# Side-chain swaps in a nanobody against an NmrA-like protein

The starting design was a 113-residue nanobody (VHH), modelled against an NmrA-like domain-containing protein from Dothideomycetes, possibly a single domain of that protein.

Target sequence: MYIDFVPSLVGTENIIRGPAGSGRVSIVAREDIARLAAAVLADPDRYVGVTYDVTGREALSMEEIAATIGAARGREVRFYDETVEEAYASREGYGVPGWQLDAWVSTYTAIRSGILAPVSNALEYVTGRAPMTLAEYFGANPE

Starting nanobody: EVQLVESGGGVVQPGGSLRLSCVASRIIVGEIIMAWYRQTPGNQRDWLATILRGGITGYADSVKGRFTVSRDNAKNTVYLQMNSLRPEDTALYYCRDYSNNYWGQGTLVTVSS

The two are predicted to dock like this:
């Protein structure tokens, strides 16, 4: 999950909703991924045959993501932990194919499972600078 | 289990100041997101201020410039410094462990002329 996408999760009434439970996700800014790619392309022989897990700097729950957005915006943002059934029901009005609904809902259930929580130091190791946190991203992109 | 204990509430005249404290147990306040809320009779709890893991703070527009959230990791305590208090600030004030969703019992602040 990209940090850049996170603001779009906030729906009406300042609520993010989805079946994430208390799961955590290590989100990363697209700018930081671009820095990694630039560093690799600038010295390709150094990185031949190497695979990195690219992650953000910290794992956050959806509650913590909502709190961070709210602090940046000067408003409370809440997270509503839906059941899977609720998540499909709440998204019916978008008029999208069933595979798109599955993709949206599965992002949150992946968070719930914990599979998105691991944090690596690959970005800092390759680029010499840690990736930005969600809070730092909002400081750089005020509303 | 996490316990949050607010204190420092009381009666103060308009224009006065108070510092609320929230002492935490079984968590480390510097490693989580902490927030302050208040509640007036007949209303929902209103978010006031948040302090993030890195010490970055955010405030509701209604209190920005008058209230300051801070923390003292050595005392495992979060503070709300309230200045230029107004009668409409009269409320029950709560701290919240946002990361684990625990609430304190609240401390009453009364601002009256």
């Amino acid at each position: 999950m990209y940090i850049d996408f996170v603001p779009s999760l906030v729906g009406t009434e300042n609520i993010i909703r989805g079946p994430a439970g208390s799961g955590r996700v290590s989100i990363v800014a697209r700018e930081d991924i671009a820095r990694l790619a630039a560093a690799v392309l600038a010295d390709p022989d150094r990185y031949v045959g190497v695979t990195y897990d690219v992650t953000g700097r910290e794992a956050l729950s959806m509650e913590e993501i909502a709190a961070t957005i709210g602090a940046a915006r000067g408003r409370e943002v809440r997270f509503y932990d839906e059941t899977v059934e609720e998540a499909y029901a709440s998204r019916e009005g978008y008029g999208v194919p069933g595979w798109q609904l599955d993709a949206w809902v599965s992002t949150y259930t992946a968070i719930r499972s914990g599979i998105l929580a691991p944090v690596s130091n690959a970005l800092e190791y390759v680029t010499g600078r840690a990736p930005m946190t969600l809070a730092e991203y909002f400081g750089a992109n005020p509303e | 289990e996490v316990q949050l204990v607010e204190s420092g509430g009381g009666v103060v005249q308009p224009g006065g100041s108070l510092r609320l404290s929230c002492v935490a147990s079984r968590i480390i306040v510097g490693e989580i997101i902490m927030a302050w809320y208040r509640q007036t009779p007949g209303n929902q709890r209103d978010w006031l201020a948040t302090i993030l893991r890195g010490g970055i703070t955010g405030y509701a527009d209604s209190v920005k410039g008058r209230f300051t959230v801070s923390r003292d990791n050595a005392k495992n305590t979060v503070y709300l410094q309230m200045n230029s208090l107004r009668p409409e600030d009269t409320a029950l004030y709560y701290c919240r462990d946002y990361s684990n969703n625990y609430w304190g019992q609240g401390t009453l602040v009364t601002v009256s002329s």

Residues are numbered sequentially along each chain, not by an antibody scheme. Nothing was measured in a laboratory: structures and outcomes alike came from computer prediction.

The nanobody sat across a helical stretch of the target and the neighboring loops. Its framework residue W47 lay against target A71, G74, R75 and E76, while Y37 hydrogen-bonded to E76. I33 in CDR1 rested on target E64 and A67. In CDR2, T50, L52 and I56 covered target A71, T68 and A135 respectively, and R53 formed salt bridges with E58 and E64, close to the like-charged target R24. In CDR3, Y98 lay over target E63 and A67 and hydrogen-bonded to the backbone of V77, while S99 hydrogen-bonded to E64.

Each mutant was made from the incumbent, the best design up to that point, and compared with it. Swaps always refer to the nanobody.

## 1. I28S and G30S

Together, the CDR1 swaps I28S and G30S were expected to enhance affinity. Neither position made lasting contact with the target before or after, so contacts did not explain the gain. Serine is more polar than isoleucine and less flexible than glycine, which may have suited the loop, but this mutant could not separate the two swaps. It became the incumbent.

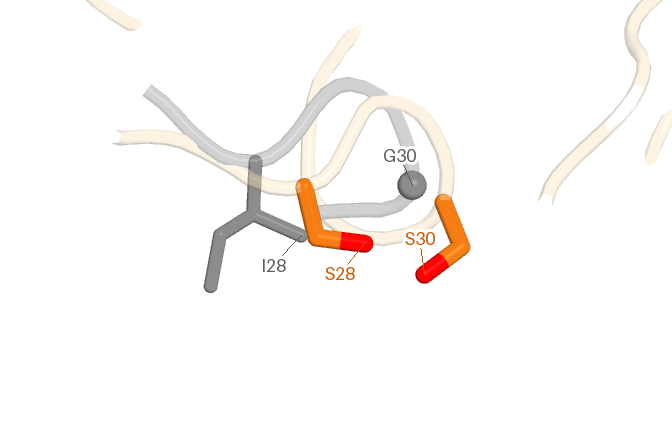
The I28S and G30S swaps, with old side chains gray and new ones orange; target residues, blue in the close-ups, are too distant to appear here. Each close-up shows one of several predicted models, with close polar atoms joined by dashes; some don't hold up in repeat predictions, and the text doesn't count them.

## 2. G55D

Predicted affinity rose with G55D in CDR2. Neither glycine nor aspartate engaged the target steadily, leaving the cause unclear, although aspartate often fits well in turns. D55 joined S28 and S30 in the incumbent.

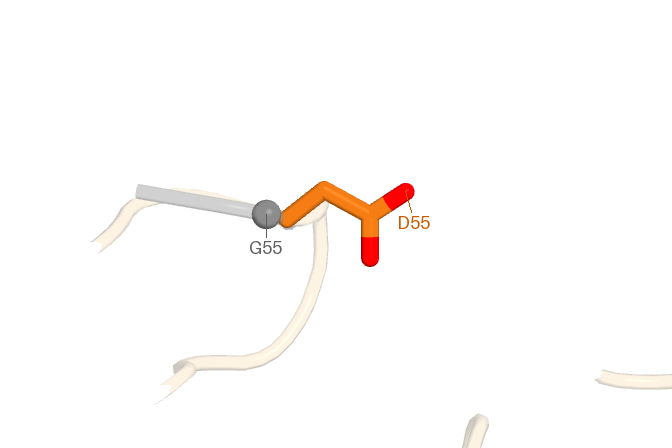
The G55D swap, with no target residue near enough to be drawn.

## 3. T50I and I56R

The mutant combining T50I and I56R in CDR2 was expected to reduce affinity. I50 kept threonine's contact with target A71 and also reached A67, while R56 lay against A135 as isoleucine had.

In CDR3, S99 lost its hydrogen bond to target E64. Y98 regained its bond to the V77 backbone, which the incumbent lacked, and R96 gained a salt bridge with target E76 but came near the positive R78. The interface seemed to have shifted unfavorably, though neither swap could be blamed alone. Both were dropped.

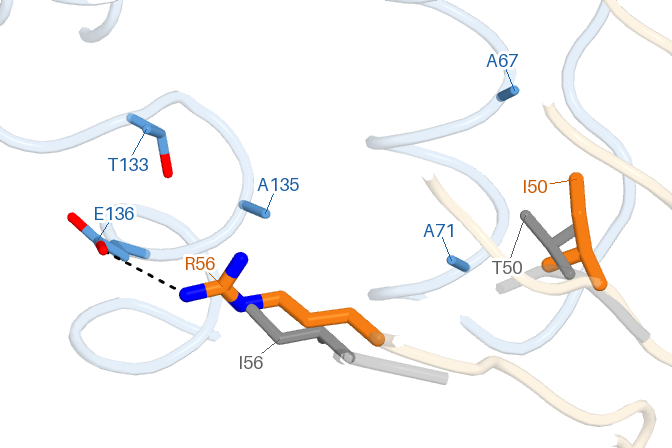
The T50I and I56R swaps beside target A67, A71, T133, A135 and E136.

## 4. L52P

A drop in affinity was predicted for L52P. In the incumbent, this CDR2 leucine rested on target T68 and A71, whereas proline found no stable partner. Its short ring probably left that helical surface uncovered and may also have strained the loop backbone. L52 stayed.

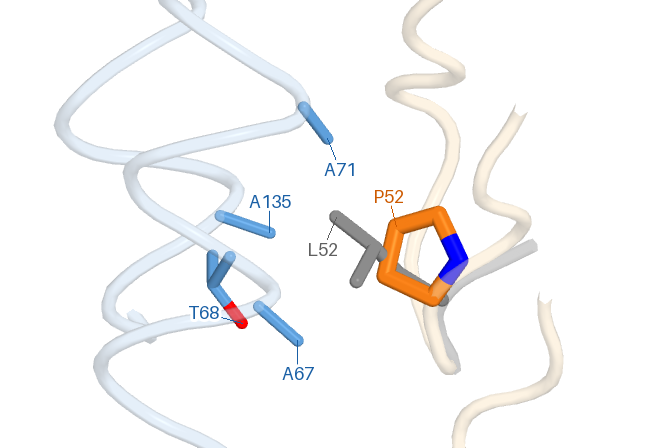
The L52P swap near target A67, T68, A71 and A135.

## 5. S28I

Restoring the original CDR1 residue with S28I left expected affinity about the same. Neither side chain held a contact with the target. Serine was thus dispensable in this background, suggesting that the first mutant's gain owed more to G30S. The incumbent nevertheless kept S28.

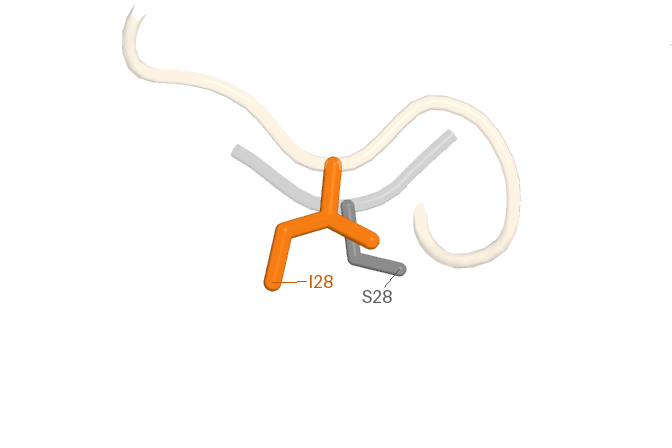
The S28I swap, with no target residue within drawing range.

## 6. Y98W

Y98W in CDR3 was expected to reduce affinity sharply. Tyrosine had lain against target A67, but the tryptophan mutant could not be placed reliably on the target, so its contacts could not be interpreted. One plausible reading was that the larger double ring did not fit against the helix. Y98 was retained.

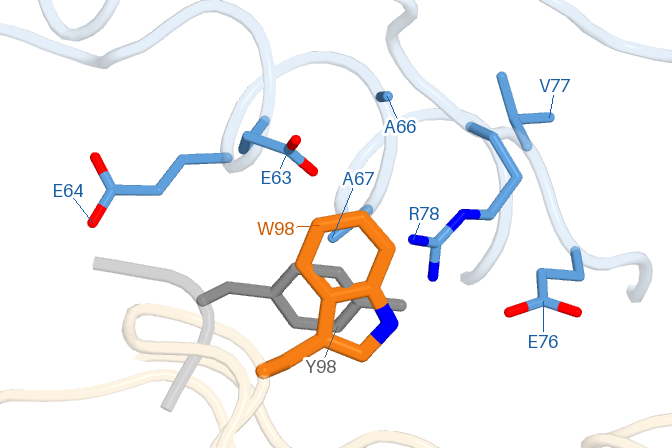
The Y98W swap with target residues including E63, E64, A67, E76 and V77.

## 7. I56F

Little change in affinity was expected from I56F. The CDR2 phenylalanine preserved isoleucine's contact with target A135 and extended to E136. This part of the site apparently had room for an aromatic ring but offered no reward for it, so the incumbent stood.

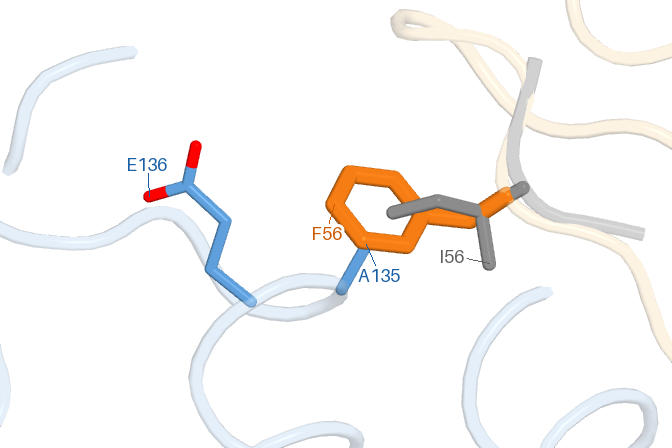
The I56F swap next to target A135 and E136.

## 8. S99N

With S99N in CDR3, predicted affinity fell steeply. Serine had hydrogen-bonded to target E64 and made a backbone hydrogen bond with R24. Asparagine lost both bonds and only grazed E64.

The pose shifted as well. T50 left target A71, R96 traded its salt bridge with E63 for one with E76, I33 picked up A67, and Y98 bonded to the V77 backbone. Although asparagine can donate hydrogen bonds, its amide probably had the wrong geometry to replace the serine hydroxyl. The swap was discarded.

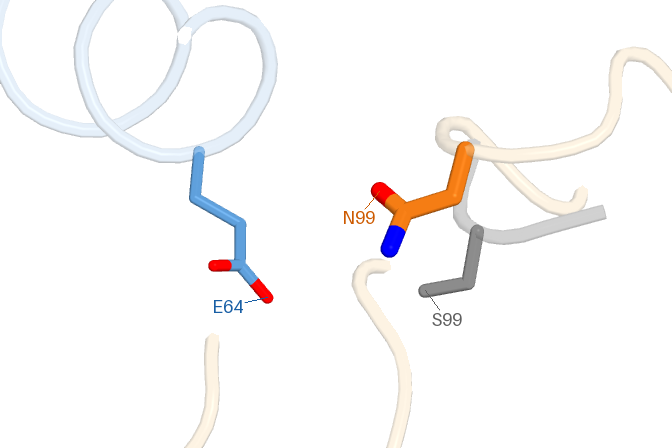
The S99N swap near target E64, with the old binder superimposed on the new pose.

## 9. L52T

The CDR2 swap L52T was expected to leave affinity essentially unchanged. Threonine gave up leucine's contacts with target T68 and A71 and settled against A135. Leucine's particular contacts therefore seemed replaceable, and proline may have suffered from its rigid backbone or from making no substitute contact. The incumbent kept L52.

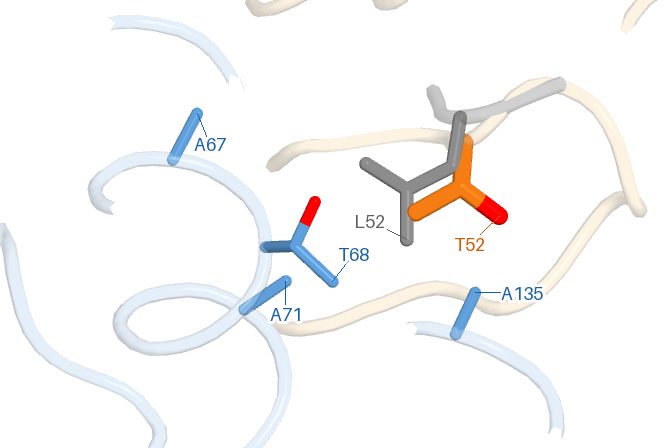
The L52T swap among target A67, T68, A71 and A135.

## 10. I32S

An enhancement of affinity was predicted for I32S in CDR1. Position 32 had no persistent target contact with either residue, so the contacts offered no explanation. The smaller, polar side chain might have altered how the loop presented its neighbor I33. The swap was carried forward alongside S28, S30 and D55.

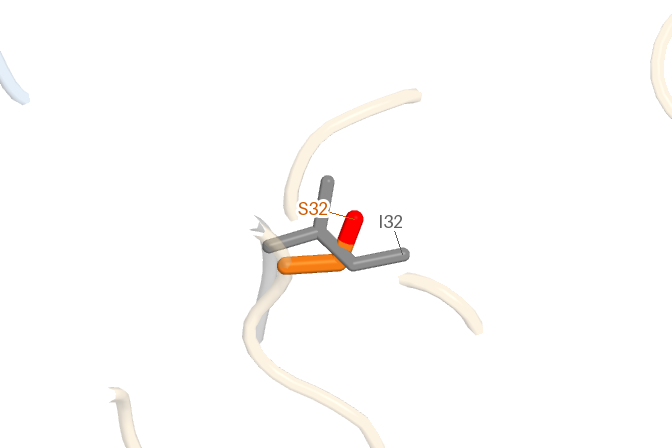
The I32S swap, with the target too far away to be shown.

## 11. G58F

G58F in CDR2 was expected to cause a large loss of affinity. Glycine had just brushed target A71, and the phenylalanine mutant yielded no trustworthy binding arrangement. Where a glycine already approaches the target, an aromatic ring may simply have nowhere to go. G58 remained.

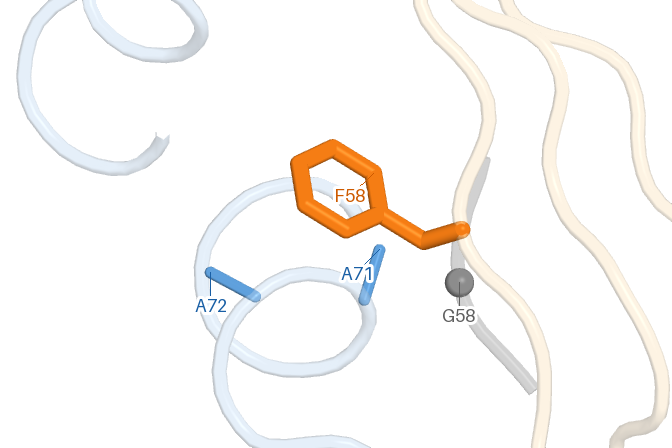
The G58F swap beside target A71 and A72.

## 12. G58V

Expected affinity was greatly reduced by G58V. Valine pressed against target A71 and G74, where glycine had only skimmed A71, and framework W47 lost its own contact with A71. The branched side chain probably acted as a wedge between closely fitting surfaces. The incumbent was unchanged.

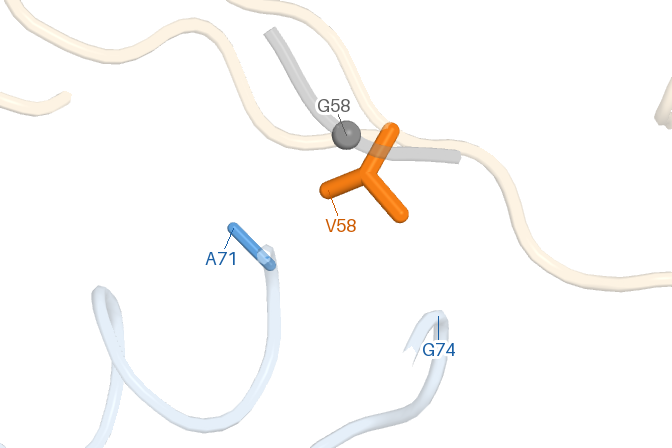
The G58V swap against target A71 and G74.

## 13. L52Y

The L52Y mutant was predicted to bind far more weakly. Tyrosine kept leucine's contacts with target T68 and A71, reached A135 and hydrogen-bonded to the A67 backbone. Nanobody D61 also gained a backbone-to-backbone hydrogen bond with target G74, but T50 lost A71.

The added contacts did not account for the decline. Since the smaller leucine and threonine were both tolerated, the bulky ring may have disturbed how CDR2 sat on the helix. The swap was not kept.

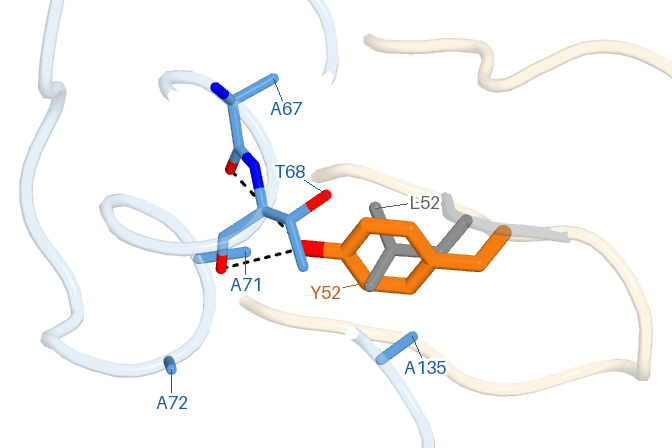
The L52Y swap with target A67, T68, A71, A72 and A135.

## 14. G58A

For G58A, no appreciable change in affinity was expected. Alanine turned glycine's glancing contact with target A71 into a fuller one, while W47 lost A71 and I56 lost A135. Because W47 lost the same contact in the valine mutant, that loss alone was unlikely to explain valine's penalty. Size fitted the series better: there seemed to be room for a methyl group and little more. The incumbent retained glycine.

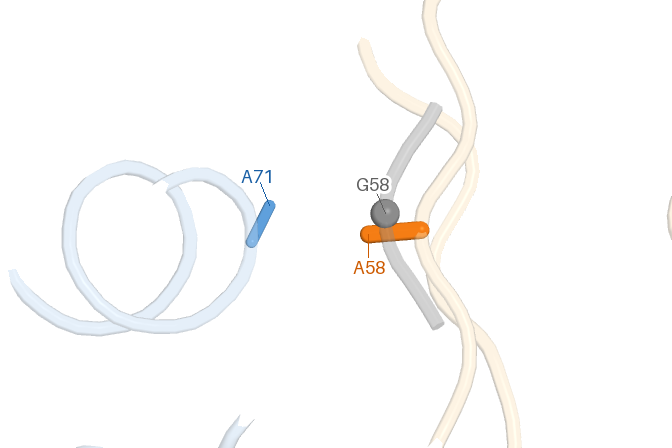
The G58A swap facing target A71.

## 15. S99R

Predicted affinity held roughly level with S99R. Arginine preserved the backbone hydrogen bond with target R24 and replaced serine's hydrogen bond to E64 with a salt bridge. It also bonded to the backbone of target A59 and lay against R24, bringing like charges together.

Meanwhile, nanobody R53 lost its salt bridge with E64 and moved away from R24, and L52 left A71. The gains and losses apparently cancelled. Unlike asparagine, arginine maintained the links to both R24 and E64, which may explain its tolerance. S99 stayed in place.

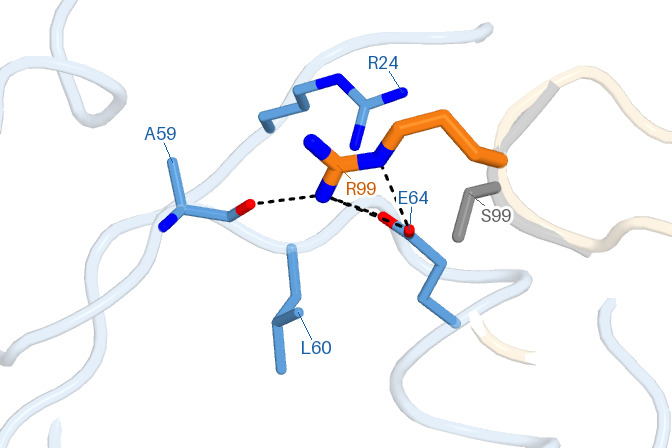
The S99R swap with target R24, A59, L60 and E64.

## 16. T50F

A severe reduction in affinity was expected for T50F in CDR2. Threonine had rested on target A71, whereas no dependable complex emerged with phenylalanine. As at position 58, a large ring probably could not fit opposite this alanine. T50 was kept.

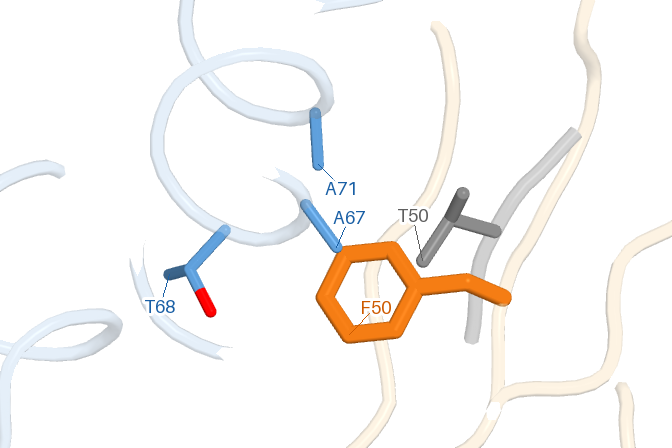
The T50F swap near target A67, T68 and A71.

## What the target wants from a binder

The best design overall was mutant 10, carrying I28S, G30S, I32S and G55D. It was expected to bind far more strongly than the starting nanobody, although its modelled interface was only moderately confident.

Final nanobody: EVQLVESGGGVVQPGGSLRLSCVASRISVSESIMAWYRQTPGNQRDWLATILRGDITGYADSVKGRFTVSRDNAKNTVYLQMNSLRPEDTALYYCRDYSNNYWGQGTLVTVSS

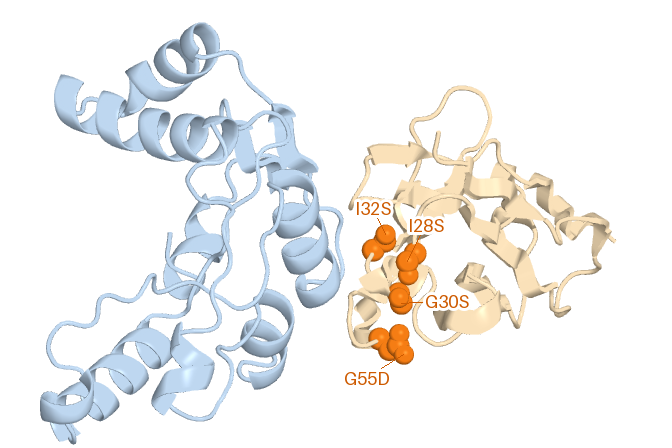
The whole final complex, with the target pale blue, the nanobody pale orange and side chains that differ from the start as orange spheres.

The predictions favored a close fit over the target helix bearing A67, T68 and A71. That meant glycine or alanine at nanobody position 58, threonine at 50, a modest side chain such as leucine or threonine at 52, and tyrosine at 98. Position 56, over target A135, accepted isoleucine or phenylalanine. Position 99 needed a residue able to bond with target E64 while preserving the backbone bond with R24, as serine and arginine did.

Around this patch, nanobody R53 paired with target E58 and E64, R96 with E63, and I33 rested on E64. Y37 bonded to target E76, and W47 covered A71 and the G74 to E76 loop. None of these nanobody residues was swapped, so their importance rested on modelled contacts alone.

The predicted gains all came from placing small polar or acidic residues at CDR1 and CDR2 positions without steady target contact. Within the interface, the predictions argued against larger rings at 50, 52 and 98, anything beyond alanine at 58, proline at 52, asparagine at 99, and the pairing of T50I with I56R.